A helical tyrosine, flanked by leucines, marked the site addressed on this NUDIX domain-containing protein. Charged residues bordered its hydrophobic patch, and a nearby strand led into a basic loop. The binder was an antibody Fv, with each chain numbered sequentially. All structures and binding effects described here were predicted by computation, and none was measured.

Target sequence: MSRERIAALPVRKRKNRADEICLVTSRQHGYWMIPMGKKERKLSKADVARLEAYEEAGVLGTLSRRKCFAVNTCSGKKGKKRSVIIYPMKVRNILKRWPEKRERKRCWIPVKKLKKYLADKTLAKAISKQLI

Starting Fv: VH: QVQLVQSGAEVKKPGSSVKVSCKASGGSFSDSSISWVRQAPGQGLEYLGWIHPKRGMTKYNEKFKGRVTITADKSTSTAYMELSSLRSEDTAVYYCARDLGSDLFLLKLEYWGQGTMVTVSS VL: DVVMTQSPLSLPVTLGQPASISCRSSQSVELENGTSMLYWFQQRPGQSPRRLIYKASNRDSGVPDRFSGSGSGTDFTLKISRVEAEDVGVYYCMQGVLQPATFGQGTKLEIK

Predicted starting complex, target first:
């Protein structure tokens, strides 16, 4: 079965600079990713994205439901496909301490460097195309 | 005008459950968080958890995990707190408190209900 | 959990005199932009708590200007410039930035 993942794409505006994306490290292998998790029966997909952004990255903001998009990728174990549904988020608050801070690092990168940092290059390409 | 009106006082036996209601008016019920806080006689304030009715999200203080359940009915603009396996130490005034706006996960406790006395005695 | 510690726990004050209540958090309650997510509540005898101060230093609507909040990071103060009879009650600090929300023990203000 194809697995579905729900992700937030946290974007912060910078005065006189390119917009930046929030990335976090994965728990197990430490590679850079966007906040994401499994769908939840009692939550809308947008609310899963909000929850993951808070728990994994310590960021809060406004989602752009109209600009959500899906990416088919194989960033998991080889031979398994998954769909990642991505909600762009305009970041409003950045926490200094958050639930998963001890397990994950957080960084902010310009959009144009996304392919350099994201482990999932299919995901990086799709996100870069969507944000141009 | 934001108002929170809670259900009346209750007397319960140990081992039973209590369900306190909190009816909200003013502003959008669905776009706010409802928190529950208790205060034992002569004691301070203790946070129990919250619900966001529109989003269906809940969070609980781990101290009460497994005993507290928070729900909401959007059609009546009413939140509920149920505490099970009551003990004498659960004797307290139970307050609901409401946060307006879009600051999910940042708790502010802007508006408070009048409180509901729950007495647990044999 | 973030521990909030108030001092003093009992505060007898002469009418018209200033009062000062300290609150310390076991962890920083700041956002990355330096905003402290720290709140002060007043509970008059027999009443529900009422929020006085939000984000460390901002008075809520209808709160007299004799109340002021200050501090940042982990150390905060609530001041009453001239205590009035209606100020009798218990004062609580609270943080809501790291869940669960946690309160100080309370400071009981009394007129001596």
């Amino acid at each position: 079965m194809s697995r579905e993942r729900i992700a937030a794409l946290p974007v912060r505006k910078r005065k006189n600079r390119a917009d930046e994306i929030c990335l976090v490290t994965s728990r197990q292998h430490g590679y850079w990713m966007i906040p994401m998790g499994k769908k939840e029966r009692k939550l809308s997909k947008a609310d899963v994205a909000r929850l993951e952004a808070y728990e994994e990255a310590g960021v809060l903001g406004t989602l752009s439901r109209r600009k959500c998009f899906a990416v088919n990728t194989c960033s998991g174990k080889k031979g398994k496909k998954r769909s990642v549904i991505i909600y762009p988020m305009k970041v409003r608050n950045i926490l200094k301490r958050w639930p998963e801070k001890r397990e994950r690092k957080r960084c902010w990168i310009p959009v144009k460097k996304l392919k350099k940092y994201l482990a999932d290059k299919t995901l990086a390409k799709a996100i870069s195309k969507q944000l141009i | 005008q934001v108002q929170l009106v809670q259900s009346g006082a209750e007397v319960k036996k140990p081992g039973s459950s209590v369900k306190v209601s909190c009816k909200a008016s003013g502003g959008s019920f669905s776009d706010s968080s409802i928190s529950w806080v208790r205060q034992a006689p002569g004691q301070g304030l203790e946070y129990l958890g919250w619900i966001h009715p529109k989003r269906g999200m809940t969070k609980y203080n781990e101290k009460f995990k497994g005993r507290v359940t928070i729900t909401a009915d959007k059609s009546t603009s009413t939140a509920y707190m149920e505490l099970s396996s009551l003990r004498s130490e659960d004797t307290a005034v139970y307050y609901c408190a409401r946060d307006l706006g879009s600051d999910l996960f940042l708790l502010k406790l802007e508006y408070w209900g009048q409180g509901t006395m729950v007495t647990v005695s044999s | 959990d973030v521990v909030m510690t108030q001092s003093p726990l009992s505060l007898p004050v002469t009418l018209g005199q200033p009062a000062s209540i300290s609150c310390r958090s076991s962890q920083s309650v700041e956002l990355e932009n330096g905003t402290s997510m720290l709140y002060w509540f007043q509970q008059r005898p027999g009443q529900s708590p009422r929020r006085l101060i939000y984000k460390a230093s901002n008075r809520d609507s209808g709160v007299p200007d004799r109340f002021s909040g200050s501090g940042s990071g982990t150390d905060f103060t609530l001041k009453i410039s001239r205590v009035e009879a209606e100020d009798v009650g218990v004062y609580y600090c609270m943080q809501g930035v790291l869940q669960p929300a946690t309160f100080g023990q309370g400071t009981k203000l009394e007129i001596k």

Binder residues are labelled VH or VL, and unlabelled residues belong to the target. In the starting model, VH Phe105 in CDR-H3 rested against the tyrosine, Tyr54, together with Leu51 and Leu60. CDR-H2 faced the acidic Asp47 and Glu55, CDR-L1 followed the stretch from Asn93 to Lys96, and CDR-L3 met Arg97. This design served as the first lead.

The first mutant, VL S28F+L31I+E32D, was expected to reduce affinity greatly. In the lead, VL Ser28 grazed Arg97, VL Leu31 lay against Asn93, and VL Glu32 joined a backbone hydrogen bond with Ile94 to a salt bridge with Arg106. The mutant could not be placed reliably on the target, so the effect of each CDR-L1 swap remained unknown.

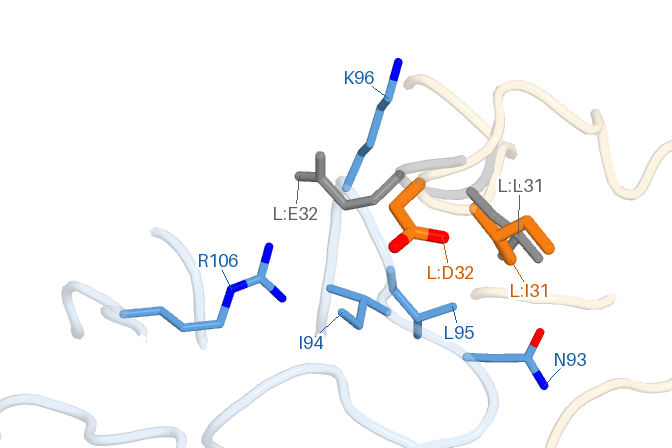
VL E32D and L31I beside Asn93, Ile94, Lys96 and Arg106, with old side chains gray, new ones orange and target residues blue. Each close-up shows one of several predicted models, with close polar atoms joined by dashes; only those that persist from model to model count as bonds in the text.

With VH F105I + VL Q27K+L98Y, the modelled interface deteriorated severely. VH Phe105 had covered the hydrophobic patch, while VL Leu98 lay against Arg97 and VL Gln27 brushed it. No dependable binding geometry emerged. Poorer coverage of the patch, or added charge and bulk beside the arginine, could have been responsible.

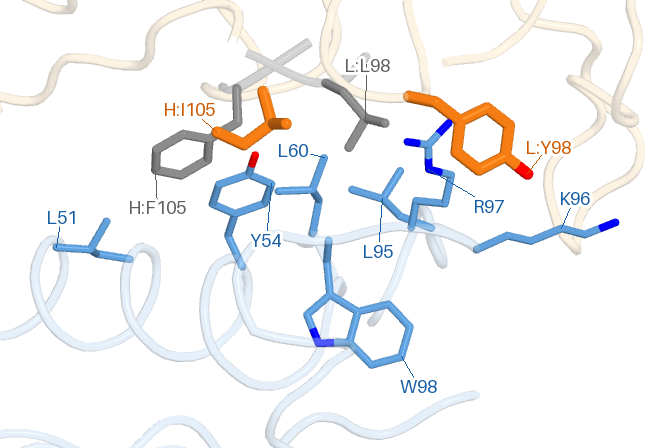
VH F105I and VL L98Y with Leu51, Tyr54, Leu60 and Arg97.

VH R55S + VL E32V left predicted affinity essentially unchanged and was not kept. VH Ser55 gave up the arginine's salt bridge to Asp47, but also removed a positive charge from beside Arg50 and Arg65. VL Val32 lost the Arg106 bridge while retaining the backbone bond to Ile94, and VL Glu30 gained a backbone bond to Lys96. Gains and losses appeared to cancel.

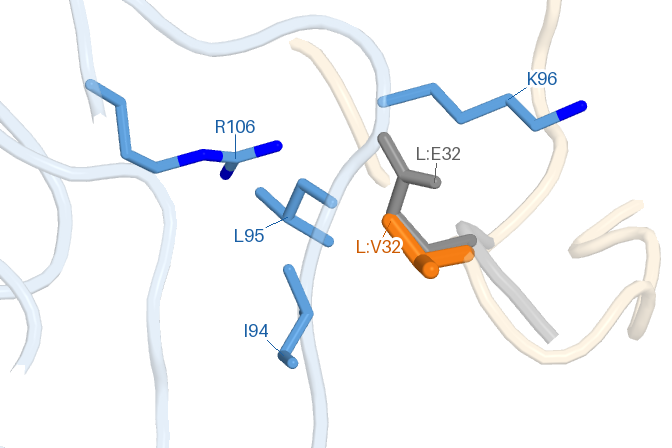
VL E32V alongside Ile94, Lys96 and Arg106.

The conservative pair VH R55K + VL V29I also made no appreciable difference to the modelled interface. VH Lys55 reproduced the arginine's compromise, pairing with Asp47 while remaining near the like charge of Arg50. Neither side chain at VL position 29 made steady contact with the target, and the starting design remained the lead.

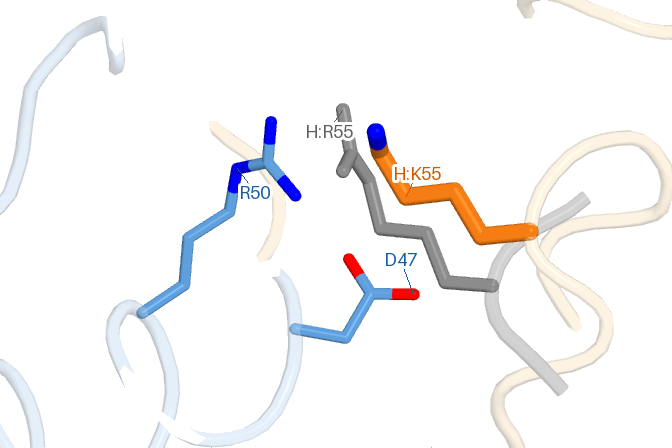
VH R55K near Asp47 and Arg50.

VH M57Y+S102T was likewise neutral for predicted affinity and was set aside. VH Tyr57 preserved the methionine's packing against Leu43 and Asp47 and added hydrogen bonding to the latter, whereas VH Thr102 lost the serine's faint contact with Arg92. The extra hydrogen bonding brought no net benefit in this combination.

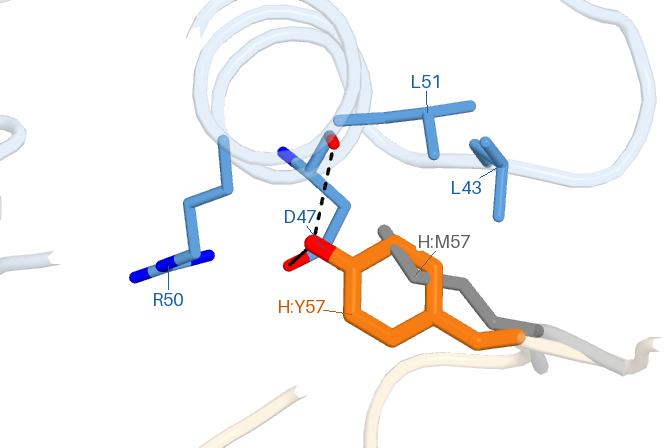
VH M57Y among Leu43, Asp47, Arg50 and Leu51.

VH F105L + VL E32V+V97A was expected to enhance affinity and became the current lead. VH Leu105 covered Leu51, Tyr54 and Leu60 as phenylalanine had, so an aromatic ring seemed dispensable. VL Val32 again kept the Ile94 backbone bond without the Arg106 bridge. Where VL Val97 had only brushed Leu95, VL Ala97 made a backbone hydrogen bond to Tyr54, and neighbouring VL Leu98 reached Trp98. Smaller side chains may have let the loops settle more closely, although no single swap could be credited.

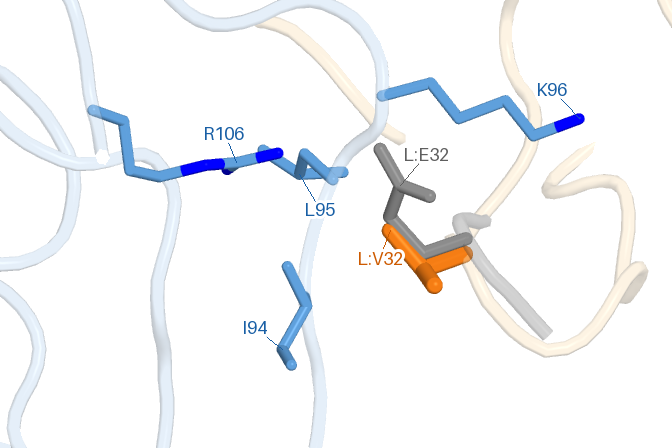
VL E32V with Ile94, Leu95, Lys96 and Arg106.

On this background, VH S102T+L105I caused the modelled interface to deteriorate. VH Thr102 turned a glancing contact with Arg92 into a hydrogen bond, but VH Ile105 no longer reached Leu51, and VL Gln99 lost its packing against Tyr54. Isoleucine branches closer to the backbone than leucine does, which may have suited the patch less well.

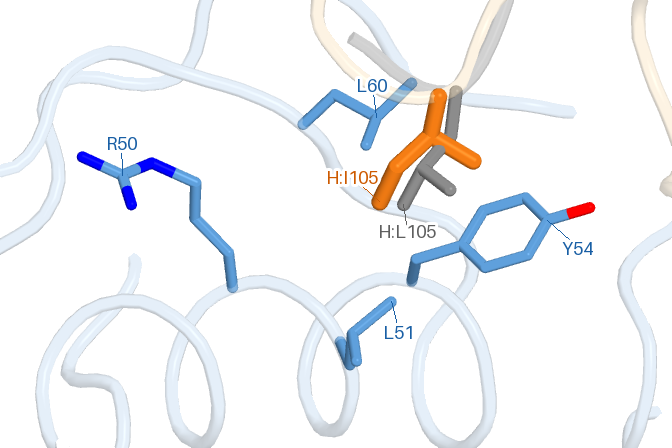
VH L105I facing Arg50, Leu51, Tyr54 and Leu60.

With VH R55S + VL E30D, the modelled interface improved, and both swaps were carried forward. VH Ser55 replaced the salt bridge to Asp47 with a hydrogen bond, and VH Leu104 came to rest against Arg50. The shorter VL Asp30 kept the backbone bond to Lys96 but surrendered the glutamate's packing and salt bridge there. Relief of repulsion near Arg50 was a plausible contribution, though VH R55S had earlier been part of a neutral mutant.

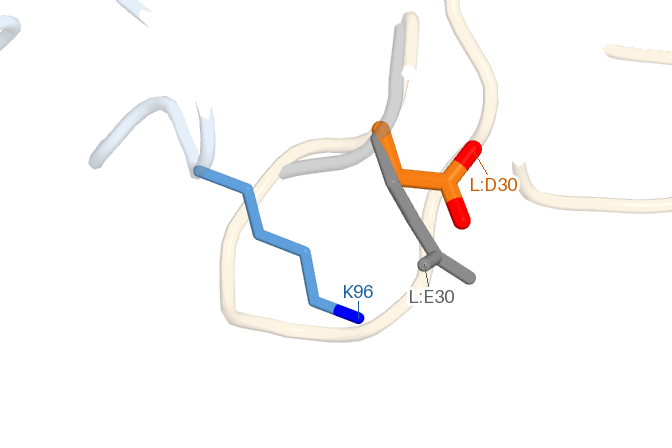
VL E30D next to Lys96.

VH M57L + VL L98E+Q99Y was expected to reduce affinity sharply. In the current lead, VH Met57 contacted Leu43 and Asp47, VL Leu98 spread across Arg97, Trp98 and Pro99, and VL Gln99 lay against Tyr54. The mutant yielded no trustworthy complex. Despite the nearby arginine, glutamate may have been a poor substitute for leucine's nonpolar surface, but the other swaps could equally have mattered.

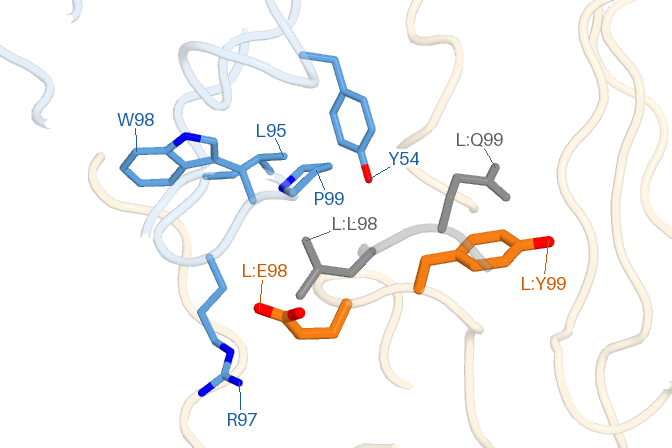
VL L98E and Q99Y with Tyr54, Arg97, Trp98 and Pro99.

VH L104I+L105S also produced a large deterioration of the modelled interface. The original leucines had engaged Arg50 and the hydrophobic patch, respectively, and without them the Fv had no well-defined placement. A small, polar serine would probably have left the patch uncovered, although its effect was not isolated.

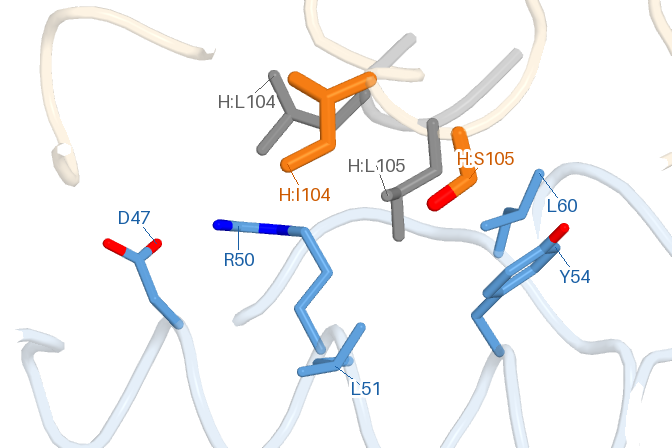
VH L104I and L105S beside Arg50, Leu51, Tyr54 and Leu60.

For VH K59H+L105E + VL L31M, predicted affinity fell steeply. VH Lys59 had paired with Glu55, VH Leu105 had occupied the patch, and VL Leu31 had lain along Asn93, Ile94 and Leu95. The new contacts could not be established with confidence. Loss of the ion pair and the cost of burying a carboxylate were both reasonable explanations.

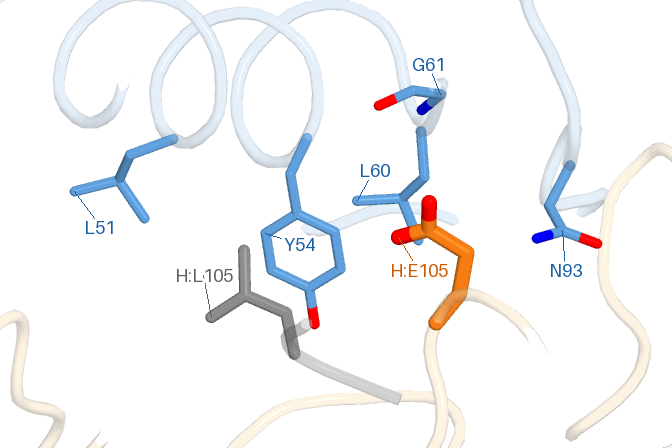
VH L105E, superimposed on the lead's pose, near Leu51, Tyr54 and Leu60.

The double reversion VH L105F + VL V32E was expected to reduce affinity. VH Phe105 still covered the patch and additionally touched Arg50, and VL Glu32 recovered its bridge to Arg106. However, VH Leu104 lost Arg50 and VL Leu98 lost Pro99. The result supported leucine and valine as a pair, and suggested that the restored contacts came at the expense of packing elsewhere.

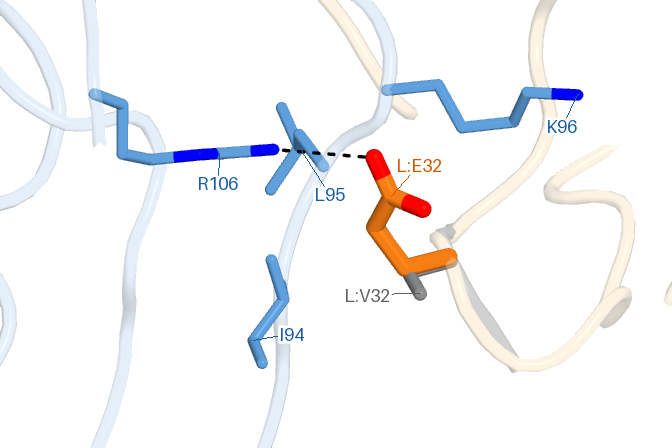
VL V32E alongside Ile94, Lys96 and Arg106.

VH L107I + VL V32I+A97V left the modelled interface about as good as before and was not adopted. VL Ile32 matched the valine's contacts with Ile94 and Lys96, and VH position 107 still had no steady partner. VL Val97 retained the backbone bond to Tyr54 and added packing against Leu95, perhaps offsetting packing lost elsewhere at Asn93, Pro99 and Tyr54.

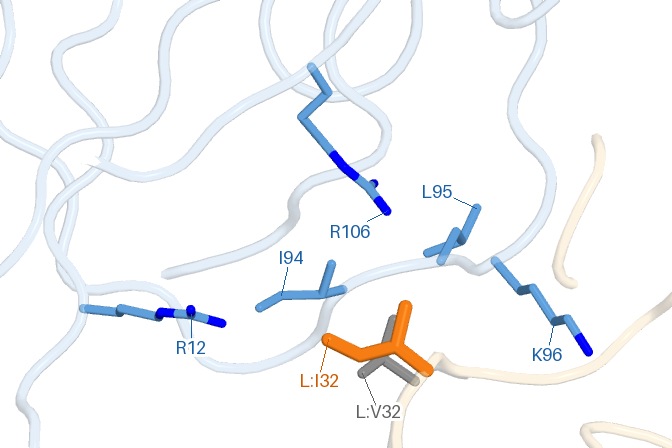
VL V32I with Arg12, Ile94, Lys96 and Arg106.

VH H52Y+L107I was expected to enhance affinity and took over as the current lead. Neither position contacted the target steadily before or after, so the contacts did not explain the gain. An indirect effect on loop conformation was conceivable, but neither swap was tested alone.

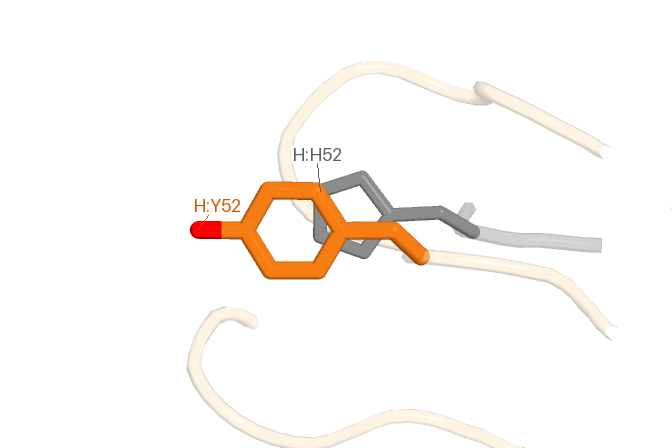
VH H52Y, with no target residue close enough to be drawn.

With VH M57F+K59G + VL L98I, the modelled interface deteriorated drastically. VH Met57 had fitted against Leu43, Asp47 and Leu51, VH Lys59 had bridged to Glu55, and VL Leu98 had covered Arg97 through Pro99. No credible bound arrangement was obtained. Glycine could not have supplied the salt bridge, and the reshaped hydrophobic side chains may have compounded that loss.

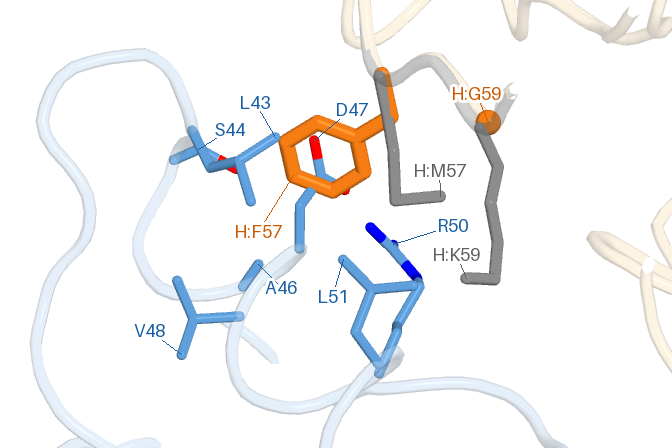
VH M57F and K59G, superimposed on the lead's pose, near Leu43, Asp47, Arg50 and Leu51.

The best design overall therefore carried VH H52Y+R55S+F105L+L107I + VL E30D+E32V+V97A. Its interface was modelled with confidence, and its predicted affinity was far higher than that of the starting Fv.

Final Fv: VH: QVQLVQSGAEVKKPGSSVKVSCKASGGSFSDSSISWVRQAPGQGLEYLGWIYPKSGMTKYNEKFKGRVTITADKSTSTAYMELSSLRSEDTAVYYCARDLGSDLLLIKLEYWGQGTMVTVSS VL: DVVMTQSPLSLPVTLGQPASISCRSSQSVDLVNGTSMLYWFQQRPGQSPRRLIYKASNRDSGVPDRFSGSGSGTDFTLKISRVEAEDVGVYYCMQGALQPATFGQGTKLEIK

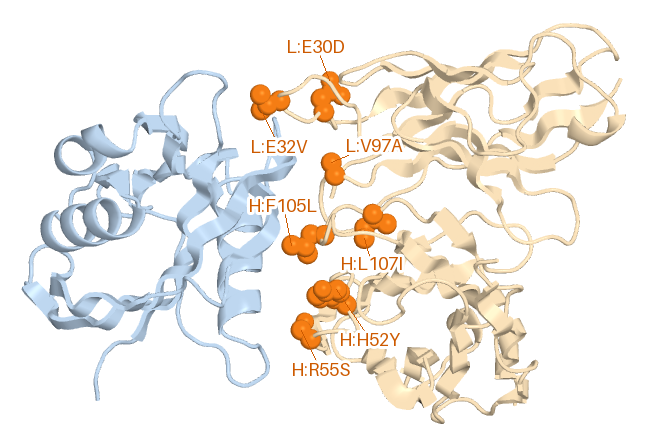
The final complex, with the target pale blue, the binder pale orange and side chains that differ from the start as orange spheres.

Taken together, the predictions favored a hydrophobic centre supported by backbone hydrogen bonds. Leucine was the preferred residue at VH position 105, over Leu51, Tyr54 and Leu60, flanked by VH Leu104 on Arg50 and VH Leu106 on Leu60 and Asn93. VL Leu31 and VL Leu98 extended the nonpolar packing along Asn93 to Pro99. VL positions 30 and 32 bonded to Lys96 and Ile94 through the backbone, with aspartate sufficing at the first and valine or isoleucine at the second, while VL Ala97 and VL Gln99 made backbone bonds to Tyr54. In CDR-H2, the favored arrangement was a small, neutral VH Ser55 at Asp47, a flexible VH Met57 beside it, and a positive VH Lys59 opposite Glu55.

The predictions disfavored mutants that put a polar, charged or β-branched residue at VH position 105, or that replaced VH Lys59, VL Leu31 or VL Leu98, although each such swap was accompanied by others. Salt bridges to Asp47, Lys96 and Arg106 were dispensable in the models, and appeared not to be worth keeping at the cost of close packing.